Client: A phenylalanine on a helix sits amid the site this nanobody covers on an archaeal Roadblock/LAMTOR2 domain-containing protein.

The target is: MWVTIAQQKLRSLMEDVMIGCGRWIEAIIIVSKDGSPMAYSANIDLEPDYVAAATSSIAGVTSSVLELLDSRGFDGIDIRLKEDRYLLLRSYESHYVVALTKPTPQLRFVNLALDACLSSGNEDV

The starting nanobody is: ELQLVESGGGLVQAGGSLTVSCAASGDTFGIPAMGWSRQAPGKERELVAEIVGTSITNYADTVKGRFTISRDNAKNTLYLQMNSLKPEDTAMYYCAAGQYRDDEYYDHWGQGTQVTVSG

Co-folded model of the target and the binder:
């Protein structure tokens, strides 16, 4: 079975994220805004379809709250969790990137990985 | 302990090219990110390029399209290919690595290599 060049690039990117940031990232997933998971890497079992749907719900509610507060759009959502962990959501054009961190992550490098994933998610699959 | 040694600096004419290297030795296991910063006389140190893993890169606007960062994890070596050099690129170039701490970005630095662009 042949994979597309875009899918191979996403798989290579997911591998490189875990090489560089695997000490800080428990799970990372790229999700199309139509609700489809595009690629992921995780040290935990996850259900990509459910995570994709939940991501869209979080983004939608966030947008609704912002409109009620007379504000516009967002580039990301950072949720600080117990034990100094984070759930990080980034939004750009047609997709989201979501990451769950391990405790005490180096957030600058995690954010560089998120940005790389966000840019690559715009490619056709 | 992790040690970083830069090399490859020198004098080059404007419009020319130069590659600087940084060899990492000692405690090199699992270096997640490396980068290059530079400092010209009388100016603050500025981040020039950084790489996470082997392909996730970020560049200062002043060098985009002219400089390319890369690393060879098997050799523990970081590279900066500098093309279309300008006199404004004259600076001491420092290698950096982020390895152990939850502090600021980079916690290990080399002593630097001088790049001088004339003309």
């Amino acid at each position: 079975m042949w994979v597309t060049i875009a899918q191979q690039k996403l798989r290579s990117l997911m591998e490189d994220v875990m090489i560089g940031c695997g000490r800080w990232i428990e799970a990372i997933i790229i999700v199309s805004k139509d609700g489809s998971p595009m690629a992921y890497s995780a040290n935990i079992d996850l259900e990509p379809d459910y995570v994709a749907a939940a991501t869209s719900s979080i983004a939608g509610v966030t947008s609704s709250v912002l409109e009620l507060l007379d504000s516009r759009g967002f580039d990301g959502i950072d949720i600080r969790l117990k034990e100094d962990r984070y759930l990080l959501l980034r939004s750009y054009e047609s997709h989201y990137v979501v990451a769950l961190t391990k405790p005490t992550p180096q957030l600058r490098f995690v954010n560089l990985a998120l940005d790389a994933c966000l840019s690559s998610g715009n490619e056709d699959v | 302990e992790l040690q970083l040694v830069e090399s490859g600096g020198g004098l080059v004419q404007a419009g020319g090219s130069l590659t600087v290297s940084c060899a990492a030795s000692g405690d090199t296991f699992g270096i997640p990110a490396m980068g290059w910063s530079r400092q010209a006389p009388g100016k603050e140190r500025e981040l020039v390029a950084e790489i996470v893993g082997t392909s996730i890169t970020n560049y200062a606007d002043t060098v985009k399209g002219r400089f390319t960062i890369s690393r060879d994890n098997a050799k523990n070596t970081l590279y900066l290919q500098m093309n279309s050099l300008k006199p404004e690129d004259t600076a001491m170039y420092y290698c950096a690595a982020g390895q152990y701490r939850d502090d600021e970005y980079y916690d290990h630095w080399g002593q630097g290599t001088q790049v001088t662009v004339s003309g």

How do they meet?

Consultant: Numbering each chain sequentially, without an antibody scheme, that is target Phe109, contacted by binder Ala33, Val52 and Tyr106. The binder's CDR2 loop also covers target Leu112 and makes polar contacts with Asp16 and Arg108. Every structure and binding outcome here is computed, not measured.

Client: The first trial is E104I in CDR3. Binder Glu104 has a backbone hydrogen bond with target Gln106.

Consultant: The variant is predicted to bind more weakly than the start, which remains the working design. It has no reliable pose. Isoleucine could keep a backbone bond, so that contact doesn't explain the loss.

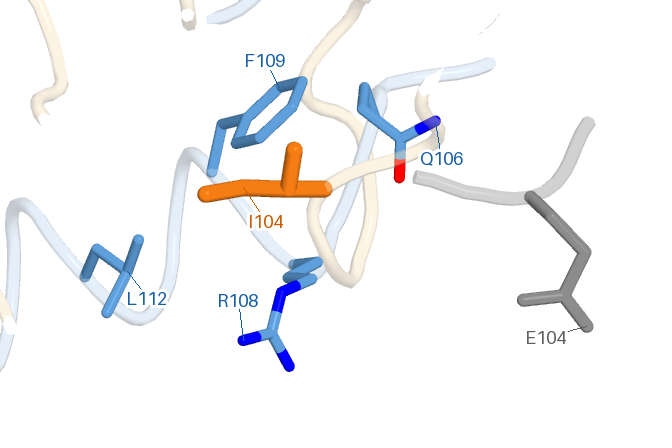
E104I near target Gln106 and Arg108, with the old side chain gray, the new one orange and target residues blue. The close-ups each come from a single predicted structure, whose polar contacts are dashed; the text counts only contacts that most of the models share.

Client: What about Y105H? Binder Tyr105 rests against target Arg108.

Consultant: Predicted affinity is about the same, so tyrosine stays. Histidine makes no lasting contact, suggesting that the tyrosine's contact contributes little.

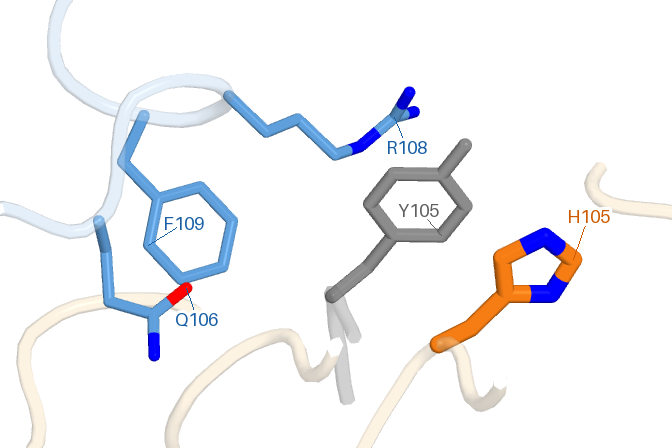
Y105H beside target Gln106, Arg108 and Phe109.

Client: And I56R? In CDR2, Ile56 lies against target Val17, Leu112, Ala113 and Ala116.

Consultant: That mutation is expected to reduce affinity. The pose becomes uncertain, probably because a long, charged side chain suits this hydrophobic patch poorly.

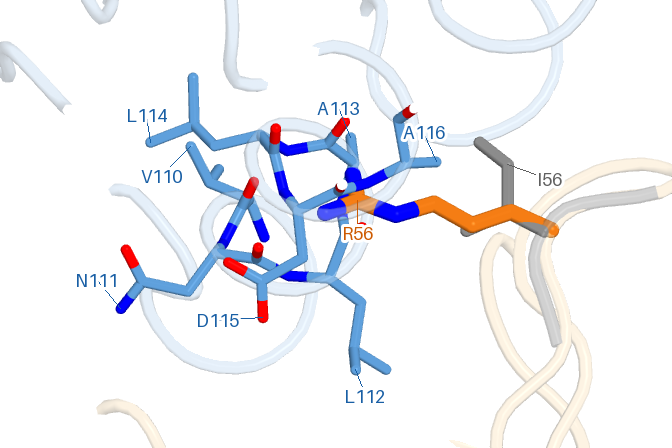
I56R near target Leu112, Ala113 and Ala116.

Client: Y105V puts valine in place of the ring against target Arg108. What happens?

Consultant: It is predicted to bind more tightly and becomes the working design. Val105 meets target Phe109, where a compact nonpolar group may fit better. Binder Tyr100 takes over from Gly30 in making a backbone hydrogen bond with target Arg23, while binder Pro32 and Ile56 lose contact with target Trp24 and Ala113, respectively.

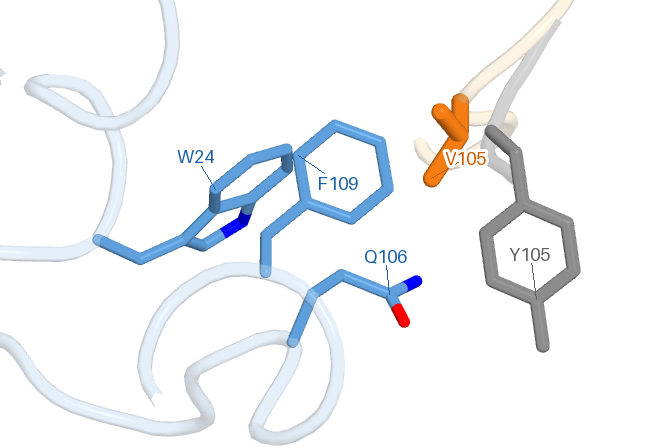
Y105V with target Trp24, Gln106 and Phe109.

Client: How does V52M with V105T fare? Both valines touch target Phe109, and Val52 also meets target Gly20.

Consultant: Together they are expected to reduce affinity, and no dependable pose emerges. Methionine may crowd the helices, or threonine may be too polar beside the ring; neither is isolated.

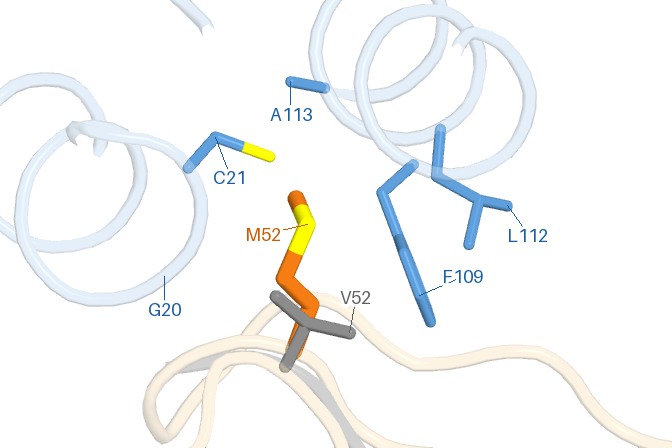
V52M near target Gly20, Phe109 and Leu112.

Client: What of E104I with Val105 present? Glu104 now has no consistent target contact.

Consultant: This variant is predicted to bind far more weakly, with its placement unresolved. Lost contacts can't explain that, though the loop's shape may change.

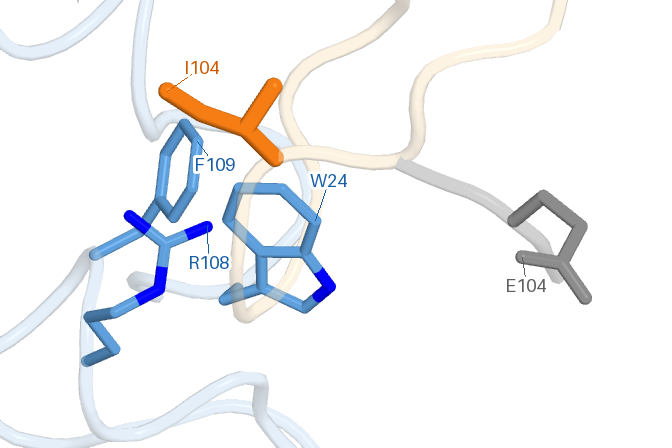
E104I with target Trp24, Arg108 and Phe109.

Client: And V105P, replacing the valine against target Phe109?

Consultant: Expect a large reduction in affinity. No clear pose results; proline's constrained backbone may not suit the loop as it stands.

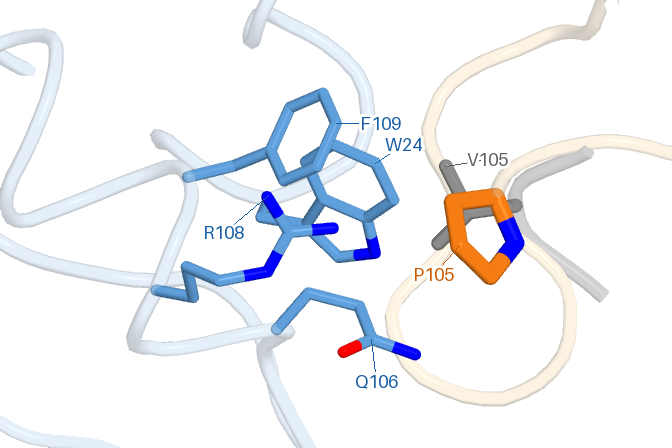
V105P near target Arg108 and Phe109.

Client: In CDR2, G53I comes with S55M. Gly53 grazes target Asp16, Ile19 and Gly20, and Ser55 hydrogen-bonds to Asp16 through backbone and side chain.

Consultant: The pair is predicted to bind far more weakly, without a settled pose. Added bulk against the helix or loss of the serine hydroxyl could be responsible.

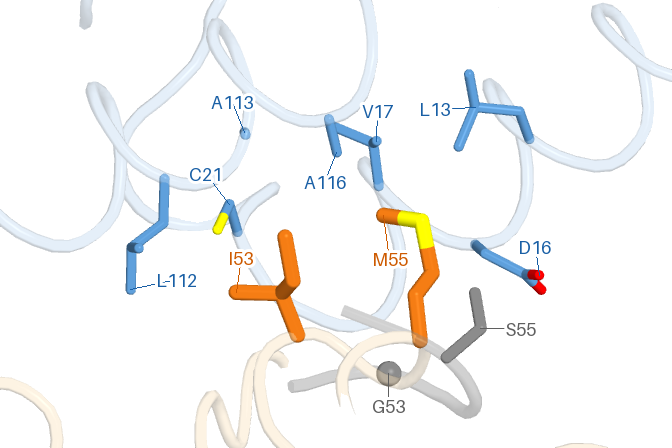
G53I and S55M near target Leu13, Asp16 and Val17.

Client: What about Y100I? In CDR3, Tyr100 hydrogen-bonds to the backbone of target Gly20, has that backbone bond with Arg23, and leans on Arg23, Trp24 and Phe109.

Consultant: It is expected to reduce affinity. Ile100 keeps only the packing against Arg23, although binder Gly30 and Pro32 regain their earlier contacts. Isoleucine presumably lacks the reach and hydroxyl to bridge this surface.

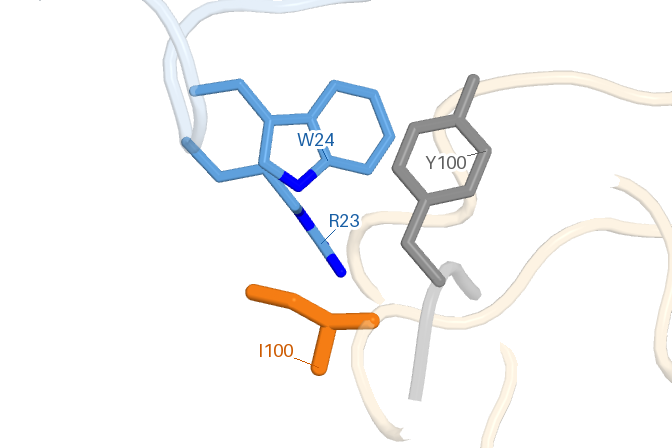
Y100I beside target Arg23 and Trp24.

Client: And P32A in CDR1? Pro32 only brushes target Ile19 and Gly20.

Consultant: The alanine variant is predicted to bind more weakly. It brushes the same residues, and binder Ile56 recovers target Ala113, so contacts offer no explanation. Proline may stiffen the loop usefully.

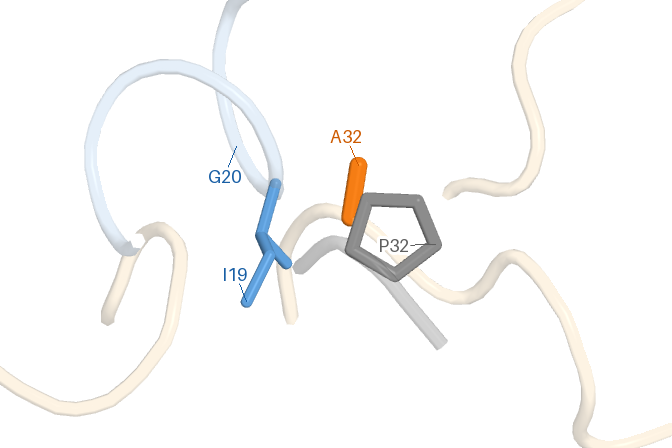
P32A beside target Ile19 and Gly20.

Client: Suppose V52A joins Y100V. Both original residues contact target Gly20 and Phe109, and the tyrosine also reaches Arg23 and Trp24.

Consultant: Reduced affinity is expected, and the pose is doubtful. Both side chains shrink, possibly leaving gaps around Phe109, but their effects can't be separated.

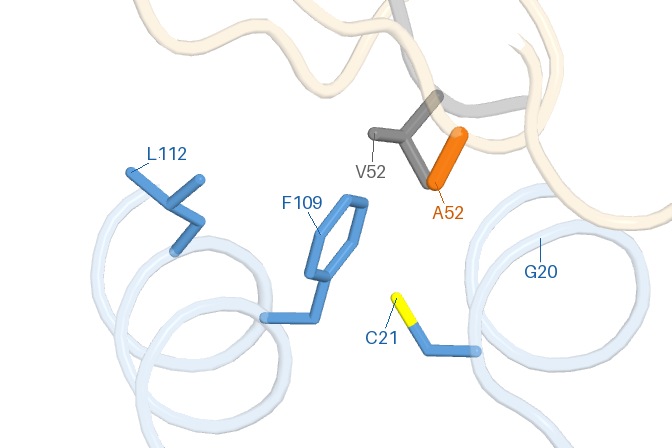
V52A near target Gly20, Phe109 and Leu112.

Client: Does D103N matter? Binder Asp103 hardly reaches target Gln106.

Consultant: It is predicted to bind more weakly. Asn103 holds no stable contact. The backbone bond with target Arg23 shifts from binder Tyr100 back to Gly30, and Ile56 regains target Ala113. The charge may help position CDR3.

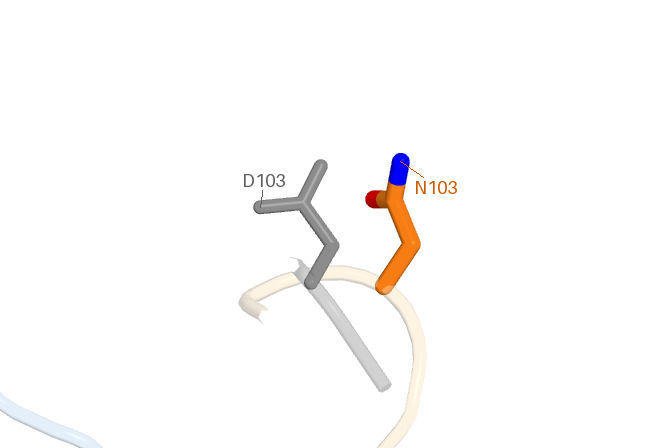
D103N, with no target residue close enough to draw.

Client: What about T57Y with N58F? In CDR2, Thr57 has no regular target partner, while Asn58 sits against target Leu112.

Consultant: These mutations are expected to reduce affinity sharply. The binder finds no convincing placement, and either new ring could be the obstacle.

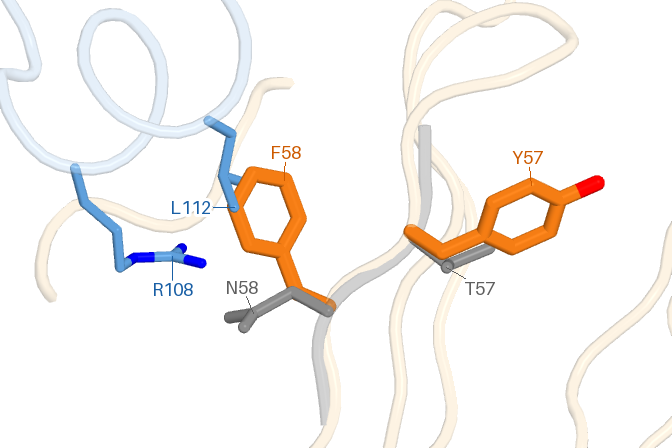
T57Y and N58F near target Arg108 and Leu112.

Client: And N58F alone, changing just the residue against Leu112?

Consultant: It too is predicted to bind far more weakly, again without a reliable pose, so this mutation suffices for a large loss. Leucine is hydrophobic, but there may be no room beside it for a ring.

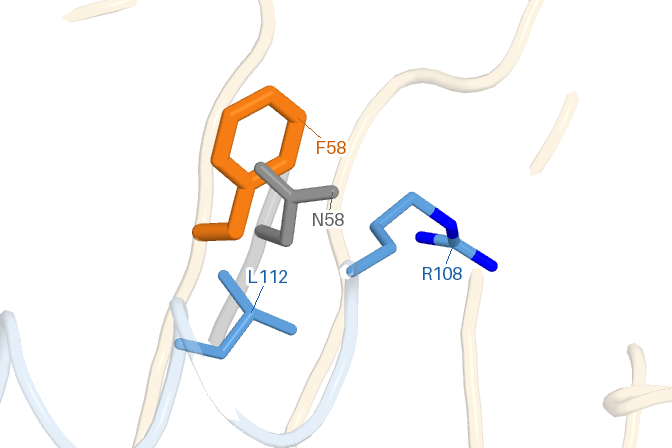
N58F near target Arg108 and Leu112.

Client: G98N adds a side chain in CDR3, where Gly98 has no persistent target contact. What follows?

Consultant: It is expected to enhance affinity and joins Y105V in the working design. Asn98 nestles against target Trp24 and Phe109, apparently filling unused space. Binder Asp102 gains a salt bridge with target Arg23, and binder Pro32 and Ile56 regain target Trp24 and Ala113. Binder Tyr100, meanwhile, stops packing against target Arg23 and Trp24.

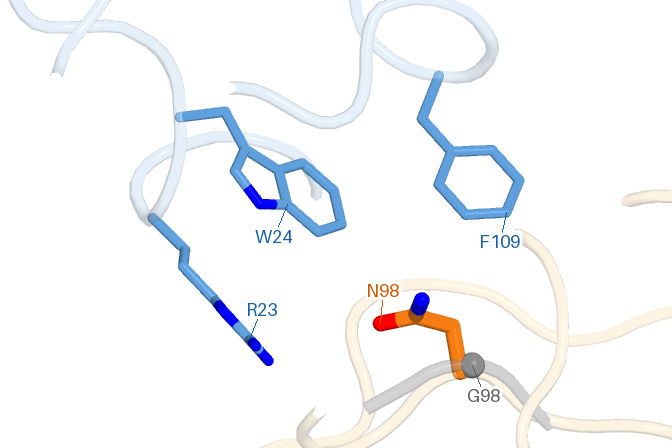
G98N with target Arg23, Trp24 and Phe109.

Client: How about I56V? Ile56 now touches target Leu13, Val17, Leu112, Ala113 and Ala116.

Consultant: That variant is predicted to bind more weakly. Valine retains only Leu112 and Ala116, so isoleucine's extra carbon probably helps span the patch.

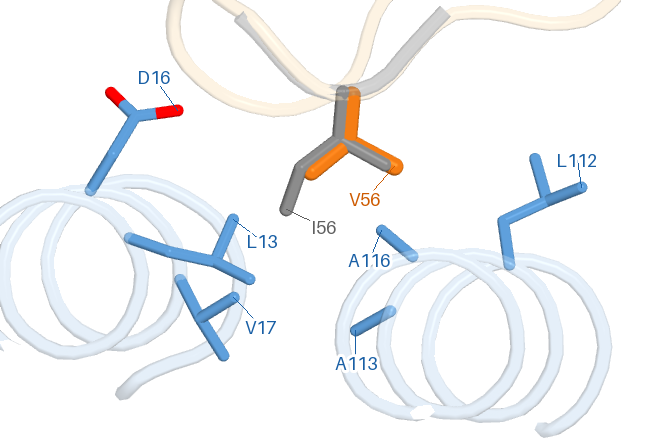
I56V among target Leu13, Val17, Leu112, Ala113 and Ala116.

Client: And E104I together with V105P? Here Glu104 has its backbone bond with target Gln106, and Val105 contacts target Arg108 and Phe109.

Consultant: The combination is predicted to bind more tightly, and both mutations are kept. Ile104 and Pro105 make the same contacts as their predecessors, leaving the gain unexplained. Each was unfavorable alone before G98N, so their pairing, Asn98 or both may allow a better loop shape.

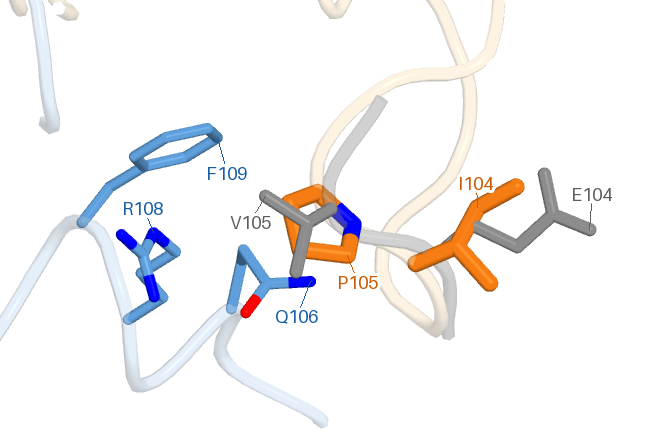
E104I and V105P beside target Gln106, Arg108 and Phe109.

Client: Which design ranks highest overall?

Consultant: The one carrying G98N, E104I and Y105P relative to the start: ELQLVESGGGLVQAGGSLTVSCAASGDTFGIPAMGWSRQAPGKERELVAEIVGTSITNYADTVKGRFTISRDNAKNTLYLQMNSLKPEDTAMYYCAANQYRDDIPYDHWGQGTQVTVSG

It is predicted to bind far more tightly than the start, with a confidently modelled interface.

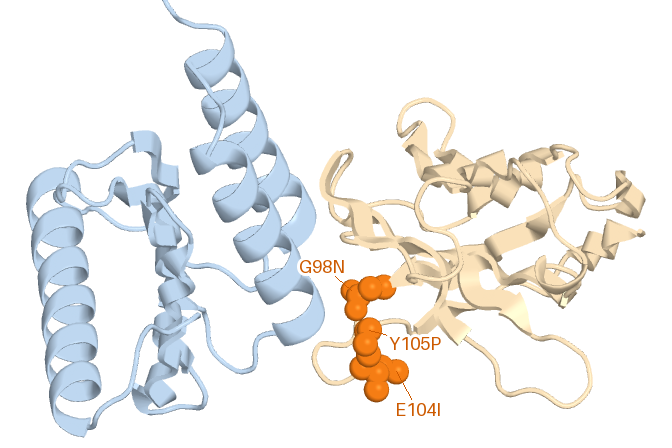
The final complex, with the target pale blue, the binder pale orange and side chains that differ from the start as orange spheres.

Client: So what does this target want from a binder?

Consultant: In CDR2, the predictions favor a close fit: hydrophobic Ile56 spanning the helical patch, compact Val52 against target Phe109, and modestly sized Asn58 against target Leu112. Binder Thr54 and Ser55 offer hydroxyls to target Asp16, and binder Glu50 pairs with target Arg108, though no trial isolates those bonds.

In CDR3, they favor Asn98 against target Trp24 and Phe109, acidic Asp102 facing target Arg23, and a compact nonpolar residue at binder position 105: valine, or proline when accompanied by Ile104 and Asn98.

They argue against arginine or a shorter side chain at binder position 56, a phenyl ring at 58, and trimming Tyr100. They also favor keeping binder Pro32 and Asp103, whose replacements lower predicted affinity even where direct contact is slight.